The target was an antibiotic biosynthesis monooxygenase from Paenibacillus.

Target sequence: MFIVTRTTIIEAGNSEEVLKRFSEDKPVDGMEGLIDRIVMVNTKSKEHEEVVMIIRWESKEAWKNWEKSDVHIQGHRENRGQQPPAYIISTDVKTYDVHAVKKGKASN

Starting nanobody, numbered sequentially along its chain: EVQLVESGGGLVQAGGSLRLSCVASGITISDNIMAWYRQPPGNERDWVATISRRDILYADSVKGRFTVSRDNAKNTLYLQMNSLEPEDTATYYCWDFNTKIWGQGTLVTVSS

The two are predicted to dock like this:
């Protein structure tokens, strides 16, 4: 299992647009070896809201196949040099090699 | 002038099949990233399927029921829709990634 996280820090009151956009069906959802894509929000702060997207891949190879896909490559080329909306304070992407998974009683 | 024209929509019973066509002019689609989207009544456009040189990708809701293909000789993109359900009722659009051009859409209505 290989996990990618995207953390987006947003000016307070503006996370709804980000949540809507991230929650739409996307071509990445059709890739072999994608387990799921989870979109989460934290609105505790009056100044900032946080939207986290967790993408779980069966393997690092499955993630690399997405990174090499025509859709991913072309999307990056078109976004190069573009400014994000003003309400987006920061975006951080991290990758994790999963060390251990412990199944809970609710797991099937 | 780039133009995409969808056709093949209509009224069909649940469990039925339709084949949608998207005829392109002003571009050659053979290696382009092309997609099908659909807009259910009163809703936003949803991604259905994408075809590129190397990849064919489907939304979970249509996987196993819909097949995207293209005929390079006819410069035409197809969407074969099988086992149609009432939830598939929408206007279907083809879209070209490079030009950002949308077709005018073709209405599919699936009755129960």
């Amino acid at each position: 299992m290989f996990i990618v996280t995207r953390t987006t820090i947003i000016e307070a009151g503006n996370s709804e647009e980000v949540l809507k956009r991230f929650s739409e069906d996307k071509p990445v959802d059709g890739m072999e070896g994608l387990i799921d894509r989870i979109v989460m929000v934290n609105t505790k702060s009056k100044e900032h809201e946080e939207v986290v997207m967790i993408i779980r891949w069966e393997s690092k190879e499955a993630w690399k196949n997405w990174e090499k896909s025509d859709v991913h490559i072309q999307g990056h080329r078109e976004n190069r040099g573009q400014q994000p909306p003003a309400y987006i304070i920061s975006t951080d992407v991290k990758t994790y090699d999963v060390h251990a998974v412990k199944k809970g009683k609710a797991s099937n | 002038e780039v133009q995409l024209v969808e056709s093949g929509g209509g009224l069909v019973q649940a469990g039925g099949s339709l084949r949608l066509s998207c005829v392109a002019s002003g571009i050659t689609i053979s290696d382009n990233i092309m997609a099908w989207y659909r807009q259910p009544p009163g809703n936003e456009r949803d991604w259905v399927a994408t075809i590129s040189r190397r990849d064919i990708l489907y939304a979970d809701s249509v996987k196993g029921r819909f097949t995207v293909s293209r005929d390079n000789a006819k410069n035409t993109l197809y969407l074969q829709m099988n086992s149609l359900e009432p939830e598939d009722t929408a206007t279907y659009y083809c879209w070209d990634f490079n030009t950002k051009i949308w077709g005018q859409g073709t209405l599919v209505t699936v009755s129960s």

All structures and effects on binding described here were predicted by computer, and none was measured in the laboratory.

## S52R

The S52R swap in the nanobody's CDR2 was predicted to be severely damaging. In the parent, S52 lay against target D70 and hydrogen-bonded to it, whereas the mutant could not be placed reliably. Arginine can pair with aspartate, but probably needed more room than this site offered.

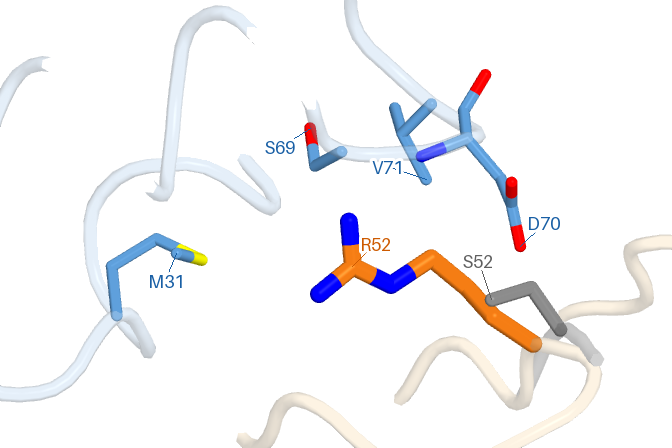
S52R laid onto the parent's pose, with the old side chain gray, the new one orange and target M31, S69, D70 and V71 blue. Only one of the repeated predictions is pictured each time, with dashes for its possible hydrogen bonds; the text goes by what most predictions agree on, which may be fewer bonds.

## F97K

In CDR3, F97K was also predicted to do great damage. Like phenylalanine, lysine rested on target Q74 and E78, and it added a salt bridge to E78. That charge pair may have been poor compensation for losing a hydrophobic side chain.

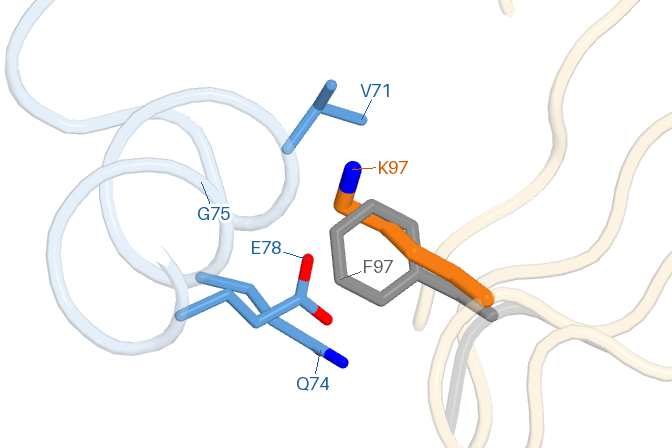
F97K beside target V71, Q74, G75 and E78.

## I33Y

The prediction for I33Y, in CDR1, was strongly damaging. Isoleucine had nestled against D70, V71 and Q74 on a target helix. Tyrosine left the binding mode uncertain, suggesting that its broad ring fitted this surface poorly.

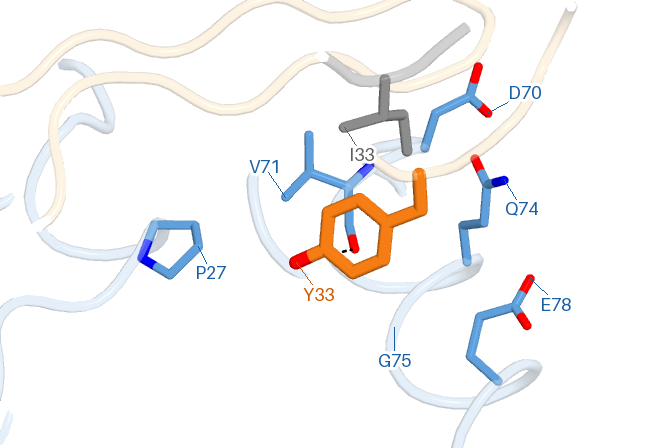
I33Y with target residues including D70, V71 and Q74.

## D55R

Reversing a CDR2 charge with D55R was predicted to be highly damaging. Binder D55 sat near the similarly negative target D70, so a positive charge might have helped, yet no dependable complex emerged. Arginine may have been too bulky, or unwelcome beside binder R53 and R54.

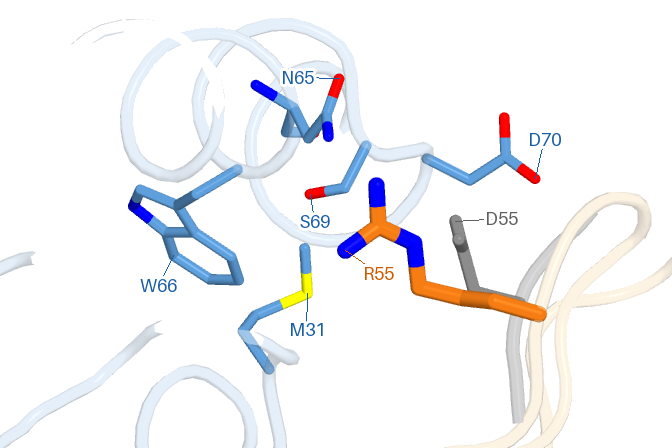
D55R overlaid on the parent's pose, near target W66, S69 and D70.

## I33V

The I33V swap was predicted to be damaging. Valine still met target D70, V71 and Q74, but binder S52 lost its hydrogen bond to D70 and binder F97 its contact with target E78. New packing by binder T50 and K100 apparently did not make up for this.

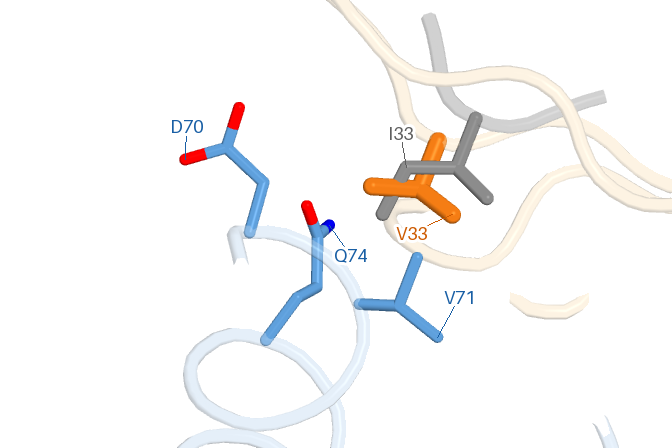
I33V against target D70, V71 and Q74.

## S52N

Severe damage was predicted for S52N. Asparagine can donate a hydrogen bond, as serine did to target D70, but the mutant had no well-defined placement. Polarity alone seemed insufficient where the compact hydroxyl had fitted.

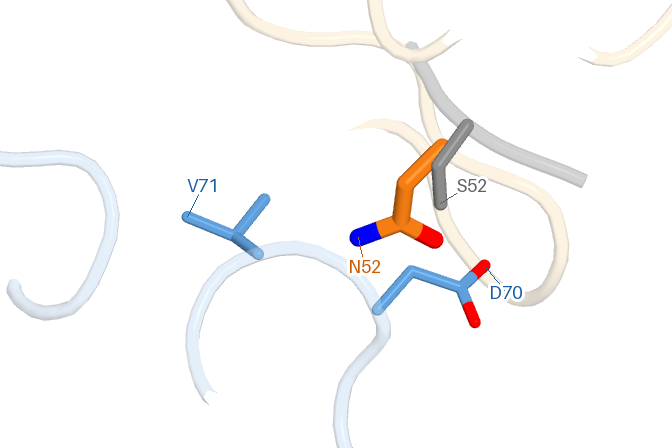
S52N superimposed on the parent's pose, with target D70 and V71.

## R54K

The CDR2 swap R54K was predicted to be tolerated, with little change, and was not kept. Lysine preserved the hydrogen bond to the backbone of target K68, along with the salt bridge and its own backbone hydrogen bond to target D70. It also lay against D70. Either long, positive side chain seemed able to serve.

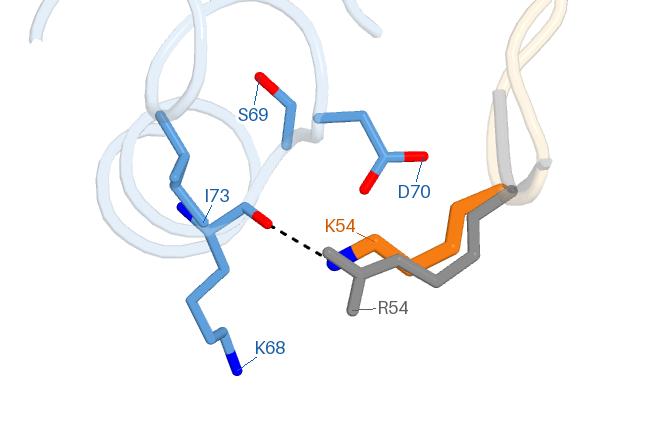
R54K alongside target K68, S69, D70 and I73.

## F97Y

F97Y was likewise predicted to be tolerated, and the parent stayed in place. Phenylalanine had leaned on target Q74 and E78, while tyrosine only grazed target P27, V71 and E78. The ring's original packing therefore appeared dispensable.

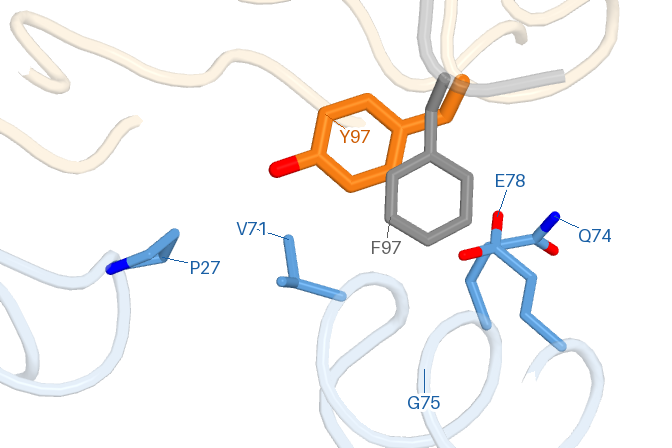
F97Y among target P27, V71, Q74, G75 and E78.

## T50R

In CDR2, T50R was predicted to be very damaging. Threonine made only glancing contact with target P27 and V71, and with arginine no trustworthy complex was found. Light contact did not necessarily mean room for a large, charged group between these nonpolar residues.

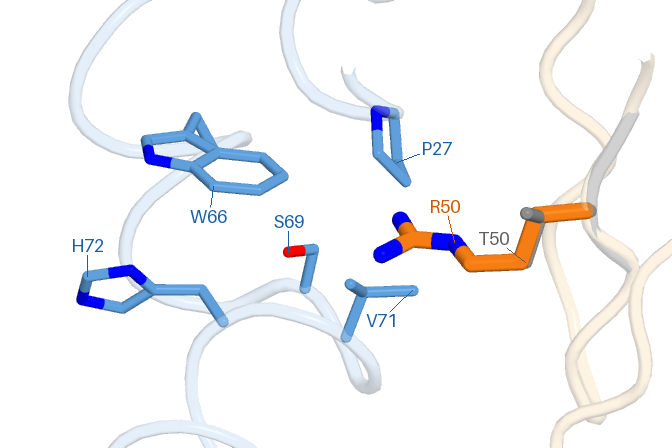
T50R laid onto the parent's pose, near target P27, V71 and H72.

## I33L

Although it only moved a branch point, I33L was predicted to be severely damaging. Leucine held target V71 but let go of D70 and Q74, and binder R54 lost its hydrogen bond to target K68. Contacts gained elsewhere, including a backbone hydrogen bond from binder D31 to Q74, did not rescue it. Shape seemed to matter beyond hydrophobicity.

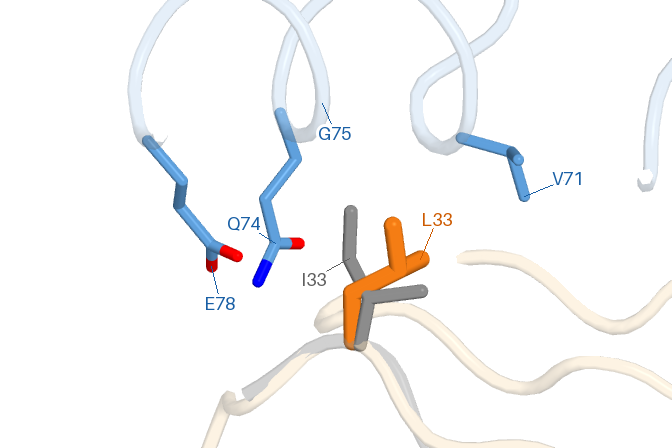
I33L with the parent laid onto the new pose, beside target V71, Q74, G75 and E78.

## S52A

Removing a hydroxyl through S52A brought heavy predicted damage. Alanine could not supply serine's side-chain hydrogen bond to target D70, and the mutant's placement was unresolved. Since excess size could not be blamed, the hydroxyl itself probably mattered.

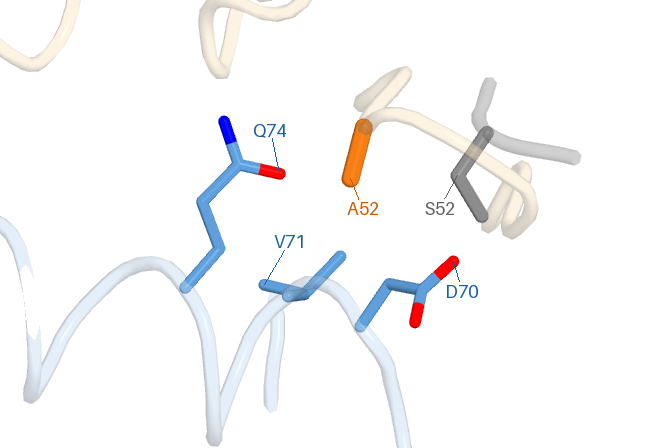
S52A near target D70, V71 and Q74.

## L57F

The CDR2 swap L57F was predicted to be strongly damaging. Leucine covered target P27, G30 and M31, but phenylalanine gave no reliable binding mode. This nonpolar patch may have suited a branched aliphatic group better than a larger, rigid ring.

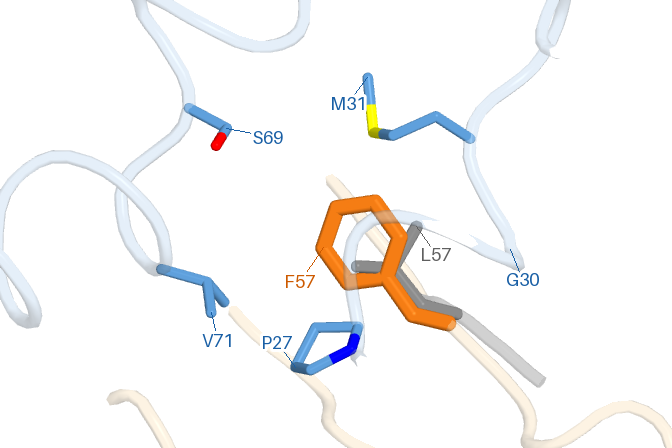
L57F with target residues including P27, G30 and M31.

## R53K

R53K, in CDR2, was predicted to be advantageous, and this mutant became the parent. Both residues hydrogen-bonded to target D70 through their backbone, and both were positive. The contacts did not explain the gain.

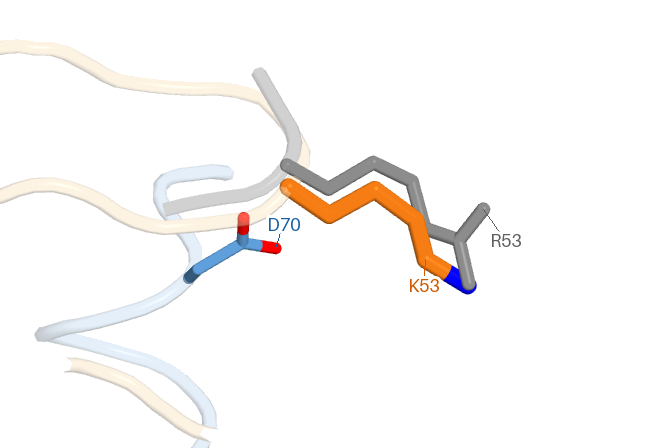
R53K next to target D70.

## Y58W

On the new parent, the CDR2 swap Y58W was predicted to be highly damaging. Tyrosine and tryptophan each merely brushed target G30, so the interface offered no clear cause.

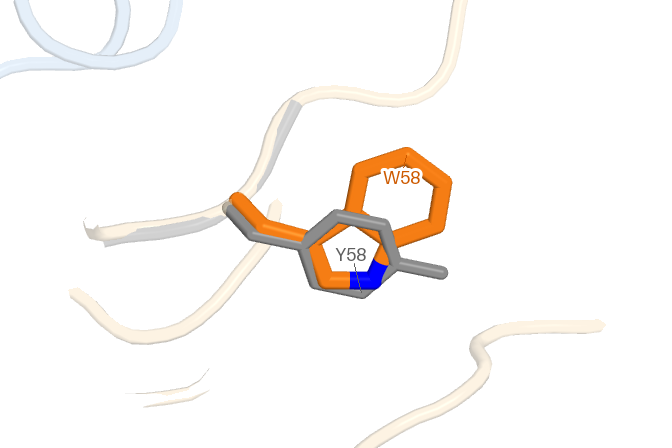
Y58W, with no target residue close enough to be drawn.

## D55N

Neutralizing a charge with D55N was predicted to do severe damage. In this parent, aspartate touched target S69 and hydrogen-bonded to the backbone of target D70, despite their like charges. Asparagine also bonded to D70, but binder R54 lost its salt bridge there and its hydrogen bond to target K68. D55 may have helped organize CDR2, a role worth more than relief from repulsion.

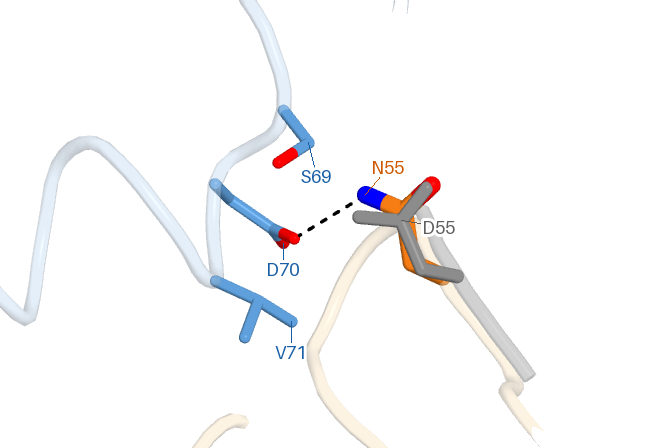
D55N beside target S69, D70 and V71.

## F97M

An advantage was predicted for F97M, which was carried forward with R53K. In the parent, phenylalanine lay on target Q74 and G75, whereas methionine engaged V71 and Q74. Its flexible, nonpolar chain plausibly suited the hydrophobic V71 better than a ring or the charged lysine had.

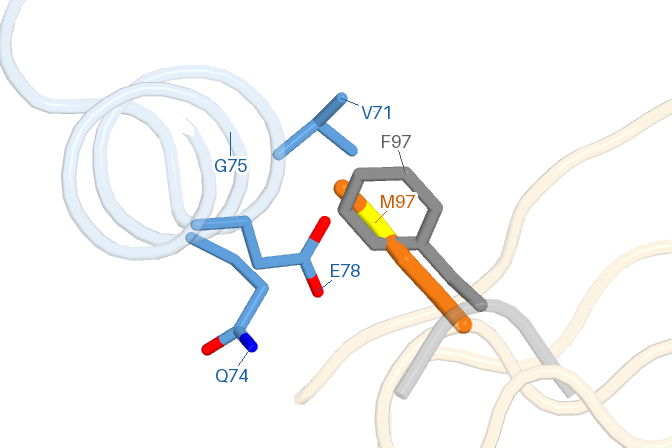
F97M against target V71, Q74, G75 and E78.

## I33Y on the new parent

Repeated in the presence of K53 and M97, I33Y was again predicted to be very damaging. Isoleucine's fit against target D70, V71 and Q74 gave way to an uncertain complex. The intervening swaps had apparently made no room for tyrosine.

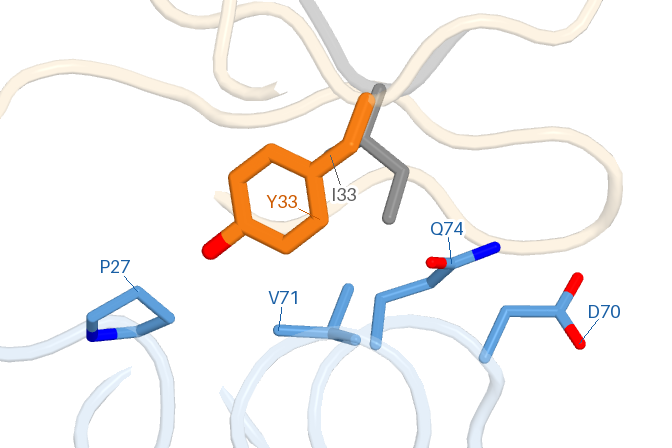
I33Y near target P27, D70, V71 and Q74.

## K53R

The reversion K53R was predicted to be damaging. The backbone hydrogen bond to target D70 survived, but binder D55 lost its hold on target S69 and the D70 backbone, and binder M97 parted from target V71. Lysine's benefit may thus have been indirect, acting through the seating of other residues.

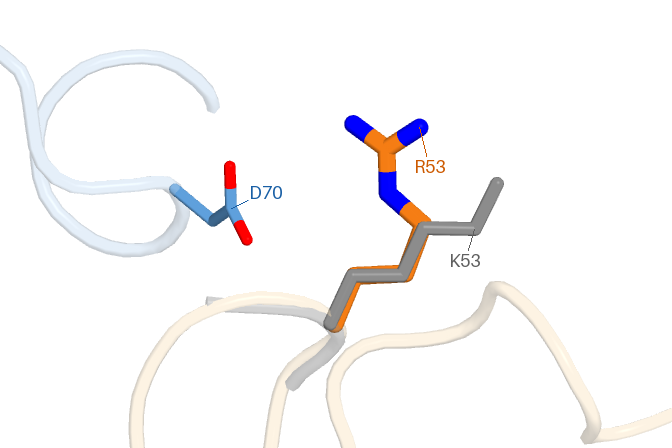
K53R next to target D70.

## I33M

For I33M, the prediction was severely damaging. Methionine retained target V71 but not D70 or Q74, and the nanobody shifted. Binder K53 lost its backbone hydrogen bond to D70, while binder D55 and M97 also lost packing. An unbranched chain seemed unable to brace the helix as isoleucine did.

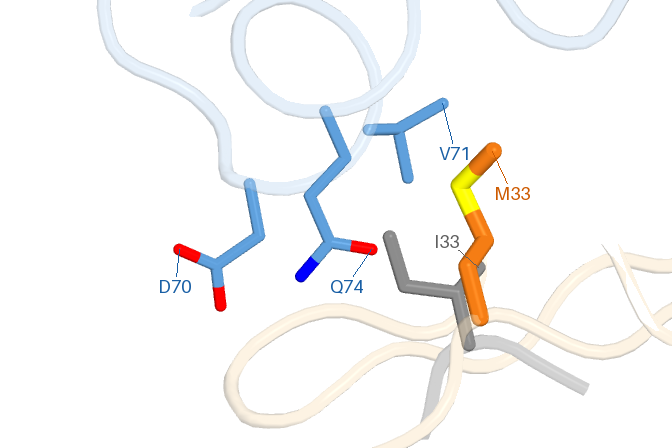
I33M with target D70, V71 and Q74.

## The resulting design

The best design combined R53K and F97M. It was predicted to be far better than the starting nanobody, and its interface was modelled with confidence.

Final sequence: EVQLVESGGGLVQAGGSLRLSCVASGITISDNIMAWYRQPPGNERDWVATISKRDILYADSVKGRFTVSRDNAKNTLYLQMNSLEPEDTATYYCWDMNTKIWGQGTLVTVSS

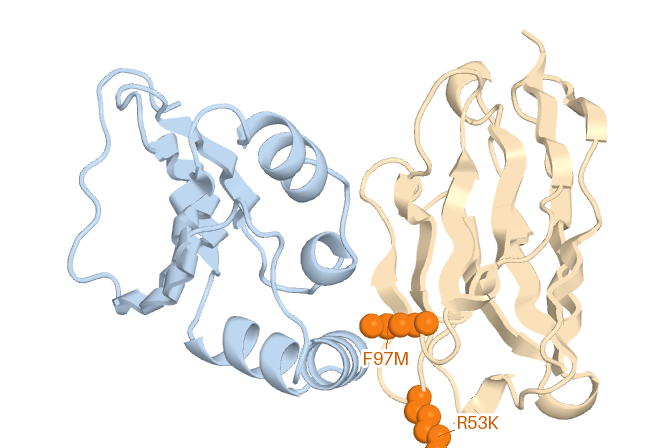
The final complex, with the target pale blue, the binder pale orange and the changed side chains, K53 and M97, as orange spheres.

The predictions favored a binder that gathered CDR2 around target D70: a small hydroxyl at 52, lysine over arginine at 53, either positive residue at 54 and aspartate at 55. Along target V71 and Q74, they preferred isoleucine at binder position 33 and flexible, nonpolar methionine at 97. Binder L57 and W47 covered the patch around target P27, while binder E44 and K100 formed salt bridges with target K20 and E78, respectively, though W47, E44 and K100 were never varied.

The predictions disfavored added bulk at binder positions 50, 52, 57 and 58, loss of the hydroxyl at 52, lysine at 97 and even close relatives of isoleucine at 33. They also argued against removing the charge at 55 merely because it lay near a like charge on the target.